Mutating a nanobody against odorant binding protein OBP17

The target is odorant binding protein OBP17 from Cecidomyiini: MNGMKGLLIFAVLLNCFNGIYSSLSVEELTQMMTSFRVQCQAQTGASDDLIDGINVGQFPRDQNLMCYINCLLTMMRMIRKGKFNSELAVKNINMFLPEFMREEWLRGVAACKDHGEDIVDQCERIYSKIECFSRNNEHFIFP

The starting nanobody, numbered sequentially rather than by an antibody scheme: EVQLVESGGGLVQAGGSLRLSCVASGIDISDDFMAWYRQPPGNERDWVATIVLSVPNYADSVKGRFTVSRDNAKNTLYLQMNSLEPEDTATYYCWDFENDIWGQGTLVTVSS

Folding the sequences together gives this model.
Amino acid sequence: MNGMKGLLIFAVLLNCFNGIYSSLSVEELTQMMTSFRVQCQAQTGASDDLIDGINVGQFPRDQNLMCYINCLLTMMRMIRKGKFNSELAVKNINMFLPEFMREEWLRGVAACKDHGEDIVDQCERIYSKIECFSRNNEHFIFP
Amino acid sequence: EVQLVESGGGLVQAGGSLRLSCVASGIDISDDFMAWYRQPPGNERDWVATIVLSVPNYADSVKGRFTVSRDNAKNTLYLQMNSLEPEDTATYYCWDFENDIWGQGTLVTVSS
Repeated sequence: MNGMKGLLIFAVLLNCFNGIYSSLSVEELTQMMTSFRVQCQAQTGASDDLIDGINVGQFPRDQNLMCYINCLLTMMRMIRKGKFNSELAVKNINMFLPEFMREEWLRGVAACKDHGEDIVDQCERIYSKIECFSRNNEHFIFP
Repeated sequence: EVQLVESGGGLVQAGGSLRLSCVASGIDISDDFMAWYRQPPGNERDWVATIVLSVPNYADSVKGRFTVSRDNAKNTLYLQMNSLEPEDTATYYCWDFENDIWGQGTLVTVSS
């Protein structure tokens, strides 16, 4: 699988349904998401294959992948000061996603925001939330 | 009170440089998702740059000429604007996504 597959699908969805965010173009949003992925891969060493596997429901316990997801959510401001912030997650969903995806994604946040709170390792804790979210969302796409 | 205040705008000749400042009070903007926008006279507000943590992104029209940065100790966001062109003439606004607040803007005029 090509490591850019998730970014391509994300960009196509934004391009096809971009009535949501008149301040930023789909191209500008895609540039920002690519920058976050590049930086988080460099920081964590997560491979393209592992990241792209998330989009097909593969959640191995690879520390590089788990910390990549933590890094990416921090860049997207869904994590602030090491803690998941559901209000900022809601803001991001309303900013980035087409309207037809928003209700499903917002339900996923509500269902999973408290998942895994007993897990000590921050990367593992965030990973368990994203795994929960992927099971509670039919249109899950991860950049 | 929570506010963002832009400064550093003015009249400059084409090819010149300006540094804009956005000073935050009442909130801590360290690591926040922040942006610079601009509104050319008679036009809609356009995105210029974002910064999240230490990661900047730029509109194609300003890439290579403008640099966004943040000084957490001064609670201040900056926009260094080099090689200014007349089409850069606009009121420049600072925005904090996480707190959803805007500054009042600072006018930049670039004469040919």

Every structure and outcome here is a model's prediction, not an experimental result.

F33Y and E98D, applied together to this binder, are predicted to yield a tighter binder of the target. In CDR1, Tyr33 still lies against the target's Arg77 but gives up the contact Phe33 had with Met32. In CDR3, the shorter Asp98 keeps the salt bridges to the target's Arg77 and Arg80, while losing contact with Leu88 and a backbone hydrogen bond to Lys91. The binder's framework residues Trp47 and Asp60 also gain contacts. This mutant cannot divide the credit between its mutations, and both pass into the incumbent, the best design so far.

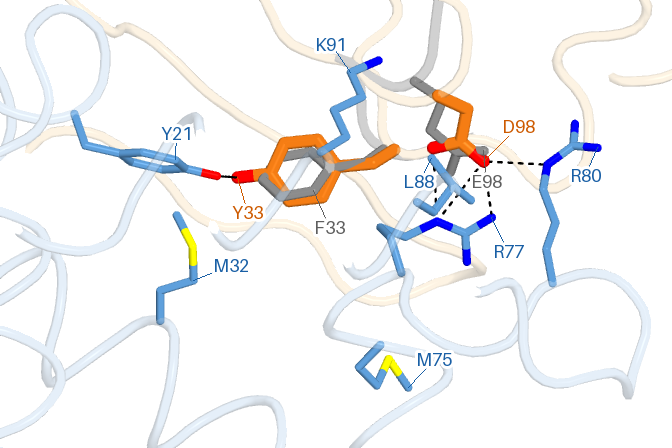
E98D and F33Y near the target's Met32, Arg77, Arg80 and Lys91, with old side chains gray, new ones orange and target residues blue. In every panel, a dashed line is a polar contact in that particular model; a bond that most other predictions lack is treated as absent in the text.

N57D leaves the binder's predicted hold on the target far looser than the incumbent's. In CDR2, Asn57 rests on the target's Met32 and hydrogen bonds to Ser35, whereas the mutant has no reliable placement. Aspartate is nearly the same shape, so the likely trouble is a charge beside a methionine, or the loss of the amide's hydrogen bond donor.

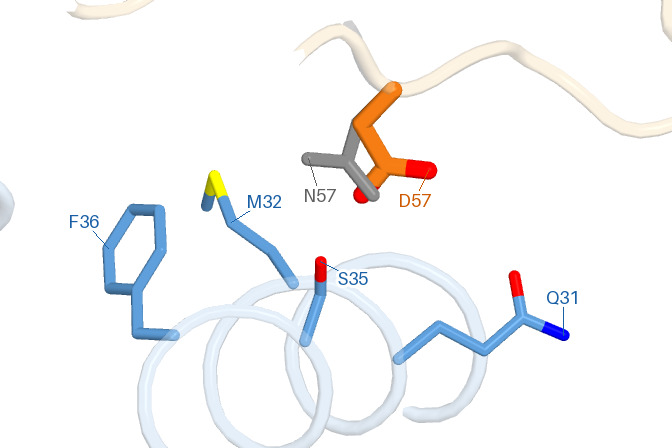
N57D beside the target's Met32 and Ser35.

The binder is next modified through D98G, and its computed affinity falls sharply. Glycine has no side chain to pair with the target's Arg77 and Arg80, and it may also make CDR3 floppier. The model cannot dock this mutant with any confidence.

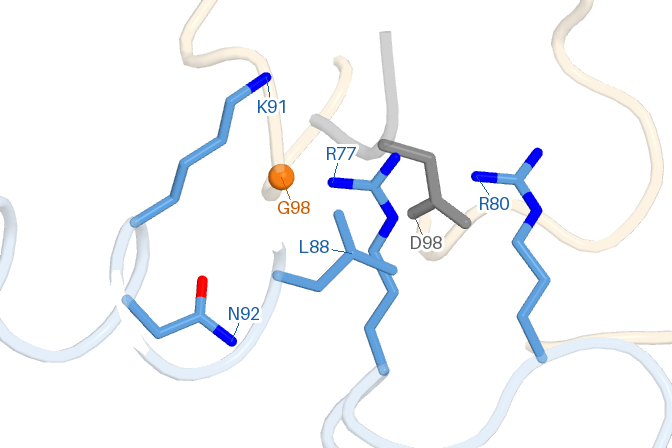
D98G with the target's Arg77, Arg80 and Lys91.

The modeled complex suggests that L53E loosens binding relative to the incumbent. Leu53 in CDR2 leans on the target's Met75. Glu53 keeps that contact, reaches Thr74 and forms a salt bridge with Arg77, and the binder's Asp28 pairs with the target's Lys81. More contacts need not mean a better design: stripping water from a carboxylate next to Met75 may cost more than the new pairs repay.

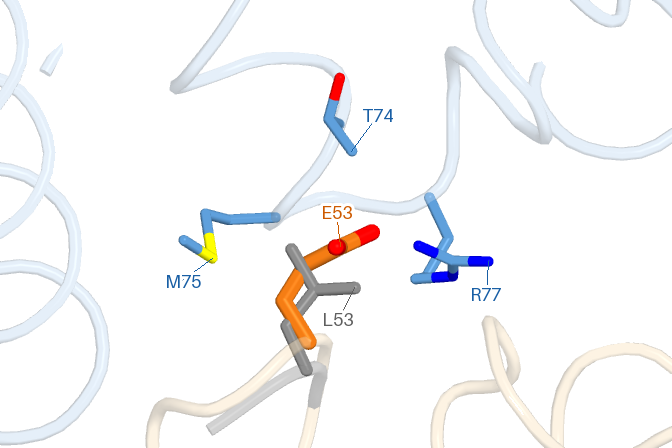
L53E with the target's Thr74, Met75 and Arg77.

With mutant D98L, predicted target binding is greatly diminished. Leu98 touches the target's Leu88 and makes a backbone hydrogen bond to Lys91, but both arginine salt bridges are gone. The binder's Asp31 and Tyr33 also let go of the target's Arg77, with Tyr33 now meeting Glu28 and Met32. Hydrophobic contact appears to be a poor substitute for the acid.

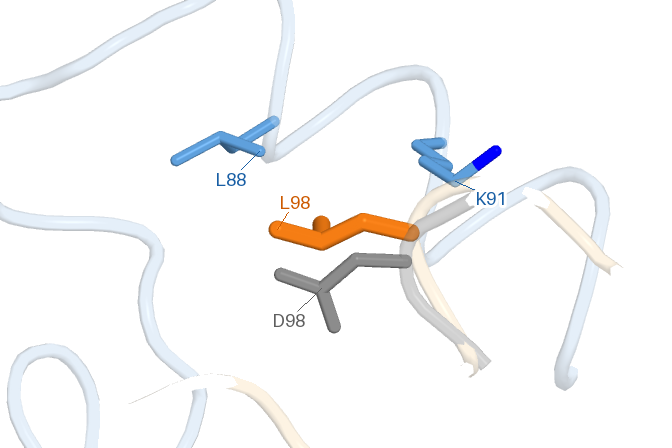
D98L near the target's Leu88 and Lys91, with the old binder laid onto the new pose.

Under the F97Q variant, interaction with the target is expected to be strongly disfavored. Phe97 in CDR3 nestles among the target's Arg77, Lys91, Asn92, Met95 and Phe96, and its backbone hydrogen bonds to Lys91. No dependable complex emerges with glutamine, which presumably cannot fill this site as a flat, nonpolar ring does.

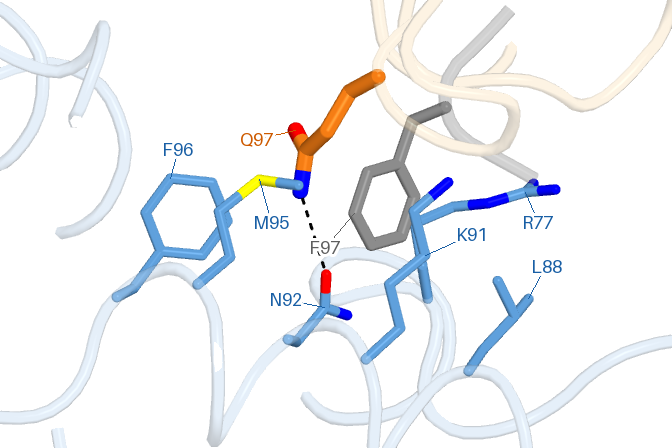
F97Q among the target's Arg77, Lys91, Asn92, Met95 and Phe96.

N57S and D98A, applied to the incumbent, yield a looser binder in the prediction. Ser57 preserves the asparagine's contacts with the target's Met32 and Ser35. Ala98 loses both salt bridges and only grazes the target's Lys91, and the binder shifts, taking its Asp31 and Tyr33 off Arg77. The missing acid is the likelier cause, given the glycine and leucine mutants, although the serine is not tested alone.

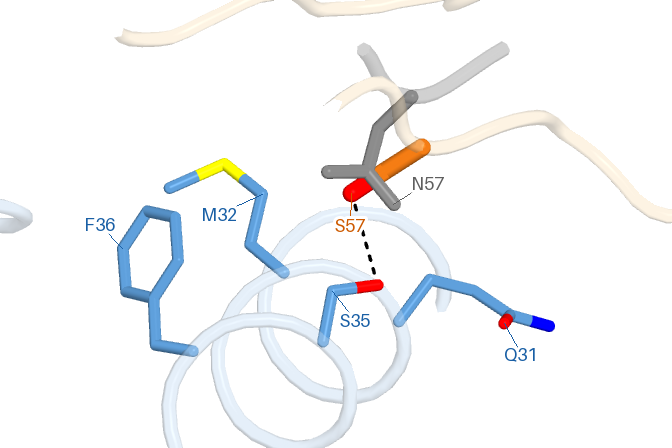
N57S beside the target's Met32 and Ser35.

D32Y with F97Y leaves the modeled hold on the target much looser, with no credible pose. The first mutation removes the salt bridge between Asp32 in CDR1 and the target's Arg80. The second adds a hydroxyl to the closely surrounded ring at binder position 97. Either could be responsible.

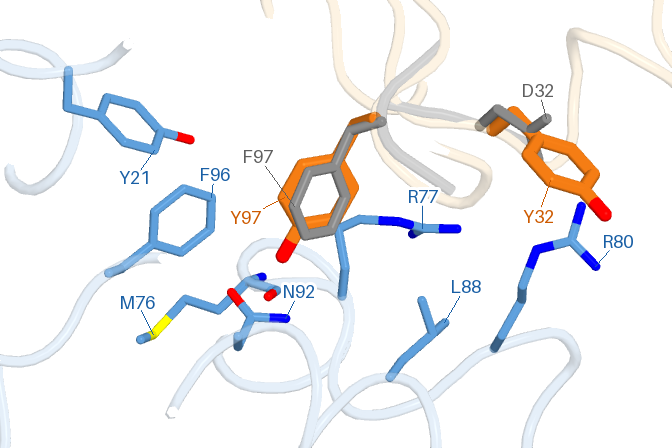
F97Y and D32Y near the target's Arg77, Arg80, Asn92 and Phe96, with the mutant laid onto the earlier design's pose.

When the binder is modified through Y33I, its predicted affinity drops steeply, and its position on the target becomes uncertain. Tyr33 lies against the target's Arg77. An aromatic ring suits arginine's flat, charged end, and the shorter, branched isoleucine probably cannot offer the same reach or surface.

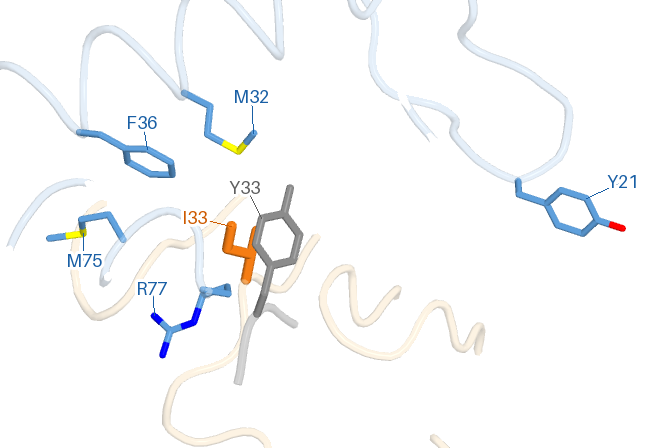
Y33I with the target's Tyr21, Met32 and Arg77.

The modeled complex suggests that D31E tightens binding. In CDR1, Asp31 makes a backbone hydrogen bond to the target's Arg77 and a salt bridge with Lys81. Glu31 keeps the first and trades the second for contact with Lys81 and a hydrogen bond to its backbone. The binder's Asp98 also settles against Arg77. The extra methylene may let the acid fit this target loop more comfortably, and D31E joins the incumbent.

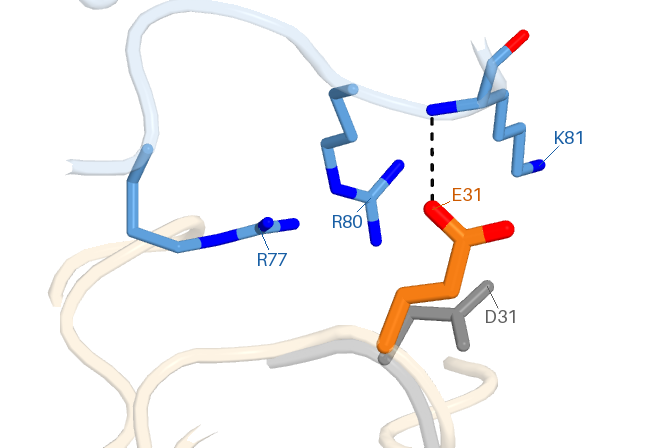
D31E with the target's Arg77, Arg80 and Lys81.

For mutant E31Y with T50M, computed binding is severely diminished, and no trustworthy pose is found. Tyrosine replaces the acid that sat against the target's Lys81, while methionine enlarges a CDR2 residue that only brushed the target's Met32. Lost charge and crowding are both plausible, and this pair cannot distinguish them.

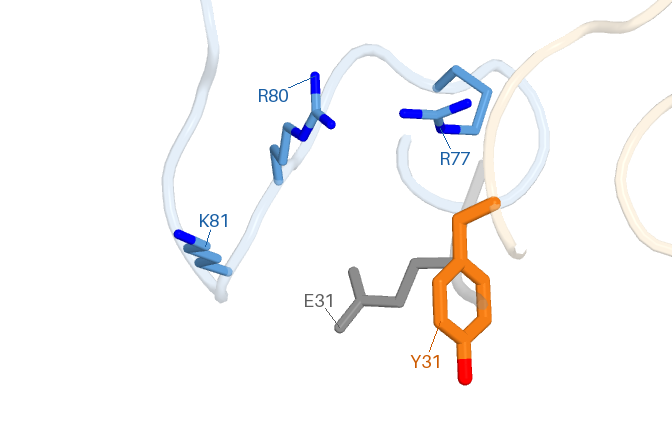
E31Y with the target's Arg77, Arg80 and Lys81.

Under the Y33F variant, interaction with the target is predicted to be favored. The ring stays on the target's Arg77, while a hydrogen bond that Tyr33 makes to the target's Tyr21 in the incumbent disappears. The contacts do not explain the gain, but the hydroxyl seems dispensable. Phe33 returns to the incumbent, which hints that E98D drove the first mutant's improvement.

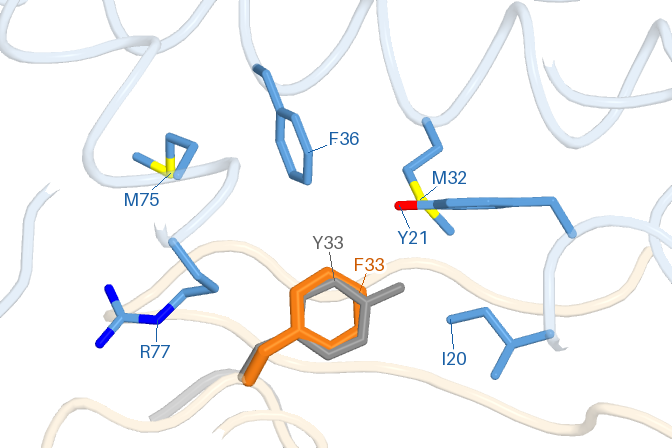
Y33F with the target's Tyr21, Met32 and Arg77.

D32S, applied to this incumbent, yields a binder that is predicted to be looser. The salt bridge from Asp32 to the target's Arg80 is lost, and Ser32 makes only glancing contact with Arg77. The binder's Val52 picks up a contact with Arg77, apparently too little to replace the charge pair.

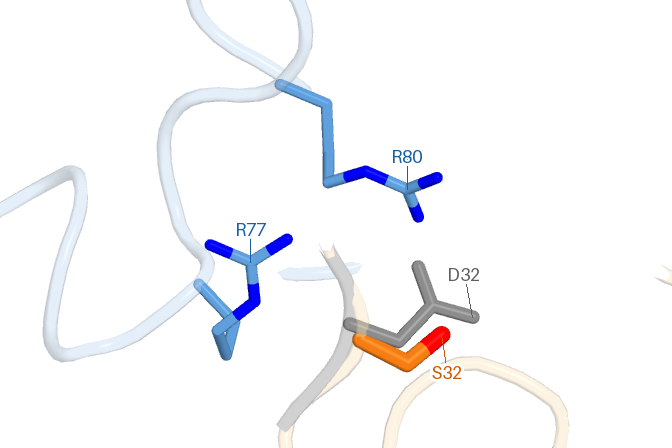
D32S with the target's Arg77 and Arg80.

F33N with L53M leaves the computed hold far looser, and the model fails to settle on a complex. Asparagine takes the ring away from the target's Arg77, while methionine replaces the leucine on Met75. The isoleucine mutant makes binder position 33 the stronger suspect, but L53M is not cleared.

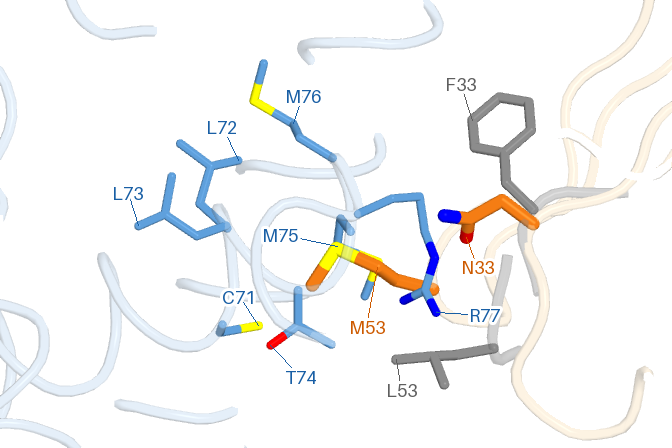
F33N and L53M near the target's Thr74, Met75 and Arg77, with the mutant laid onto the earlier design's pose.

The binder is then modified through N57Y, and its expected affinity falls. Tyr57 spreads over the target's Met32, Ser35 and Phe36 but loses the hydrogen bond to Ser35. Nearby, the binder's Leu53 comes off the target's Met75, and Val55 comes off Phe36. The large ring seems to win its contacts at the expense of its CDR2 neighbors.

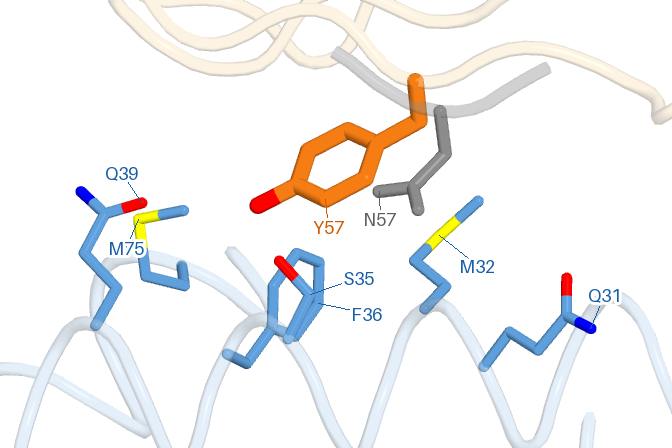
N57Y with the target's Met32, Ser35, Phe36 and Met75.

The modeling suggests that D32T with F33W loosens binding greatly, leaving no convincing pose. Threonine cannot form the salt bridge to the target's Arg80, and tryptophan may be too bulky for the space beside Arg77. The loss is larger than with D32S, but it cannot be assigned to tryptophan alone.

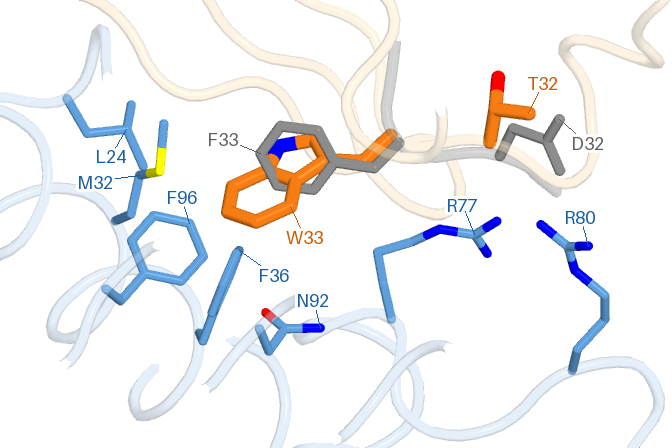
F33W and D32T near the target's Met32, Arg77 and Arg80.

With mutant D98G, now made on the incumbent carrying Glu31 and Phe33, predicted binding is greatly diminished. Asp98 here pairs with the target's Arg77 and Arg80 and makes a backbone hydrogen bond to Lys91. Glycine again gives no reliable complex, so the CDR1 changes do not appear to make this acid expendable.

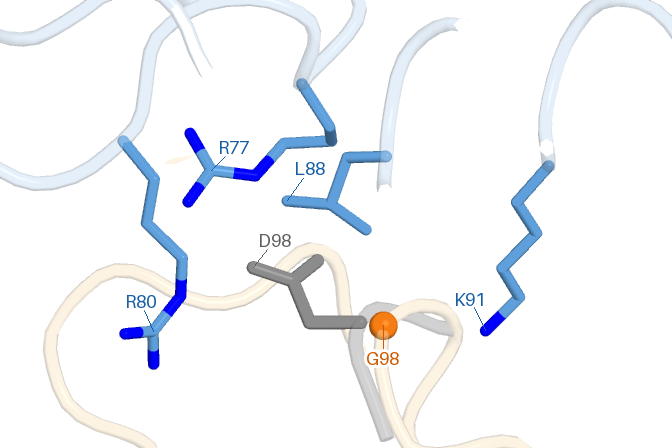
D98G with the target's Arg77, Arg80 and Lys91, with the mutant laid onto the earlier design's pose.

Under the variant combining E31R and F33M, predicted interaction with the target is essentially unaffected. Arg31 keeps the backbone hydrogen bond to the target's Arg77, and Met33 touches both Arg77 and Phe96. The binder shifts, however: its Asp32 and Asp98 lose their salt bridges to the target's Arg80, while its framework Arg45 forms backbone hydrogen bonds with the target's Ile20 and Ser22. These gains and losses may cancel, and the incumbent stays.

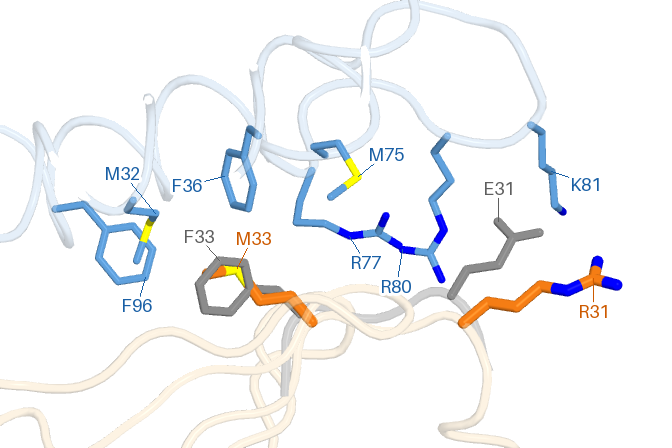
F33M and E31R near the target's Arg77, Arg80, Lys81 and Phe96.

The best design overall differs from the start by D31E and E98D. It is predicted to bind far better than the starting nanobody, with moderate confidence in its modeled interface: EVQLVESGGGLVQAGGSLRLSCVASGIDISEDFMAWYRQPPGNERDWVATIVLSVPNYADSVKGRFTVSRDNAKNTLYLQMNSLEPEDTATYYCWDFDNDIWGQGTLVTVSS

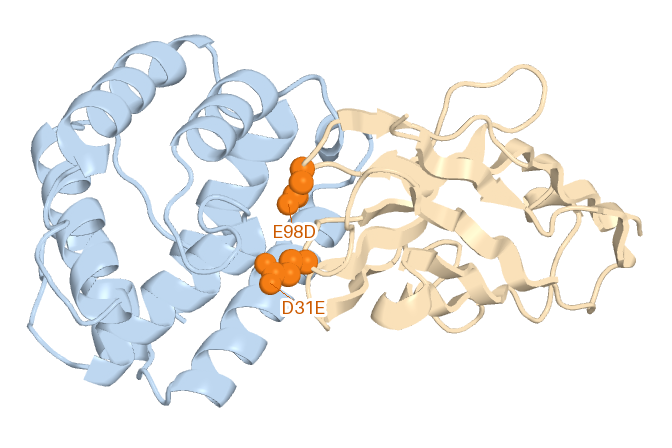
The whole final complex, with the target pale blue, the binder pale orange and the side chains that differ from the start as orange spheres.

The predictions favor a binder that meets the target's Arg77 and Arg80 with acids, namely aspartates at binder positions 98 and 32. Every mutant that removes either acid fares worse. Glutamate is preferred to aspartate at binder position 31, although the lasting contact there is a backbone hydrogen bond, and arginine is tolerated alongside Met33.

The predictions also favor phenylalanine at binder position 97, against the target's Lys91, Asn92, Met95 and Phe96, and at position 33, against Arg77. Tyrosine is workable at 33, as is methionine in a shifted pose, but isoleucine is not. In CDR2, the favored design lays Val52, Leu53 and Val55 over the target's patch around Phe36 and Met75, with the small, neutral Asn57 hydrogen bonding to Ser35. The changes to avoid are a new acid at binder position 53 or 57, a bulky ring at 57, a polar replacement for the ring at 97, and any loss of the acids facing the two arginines.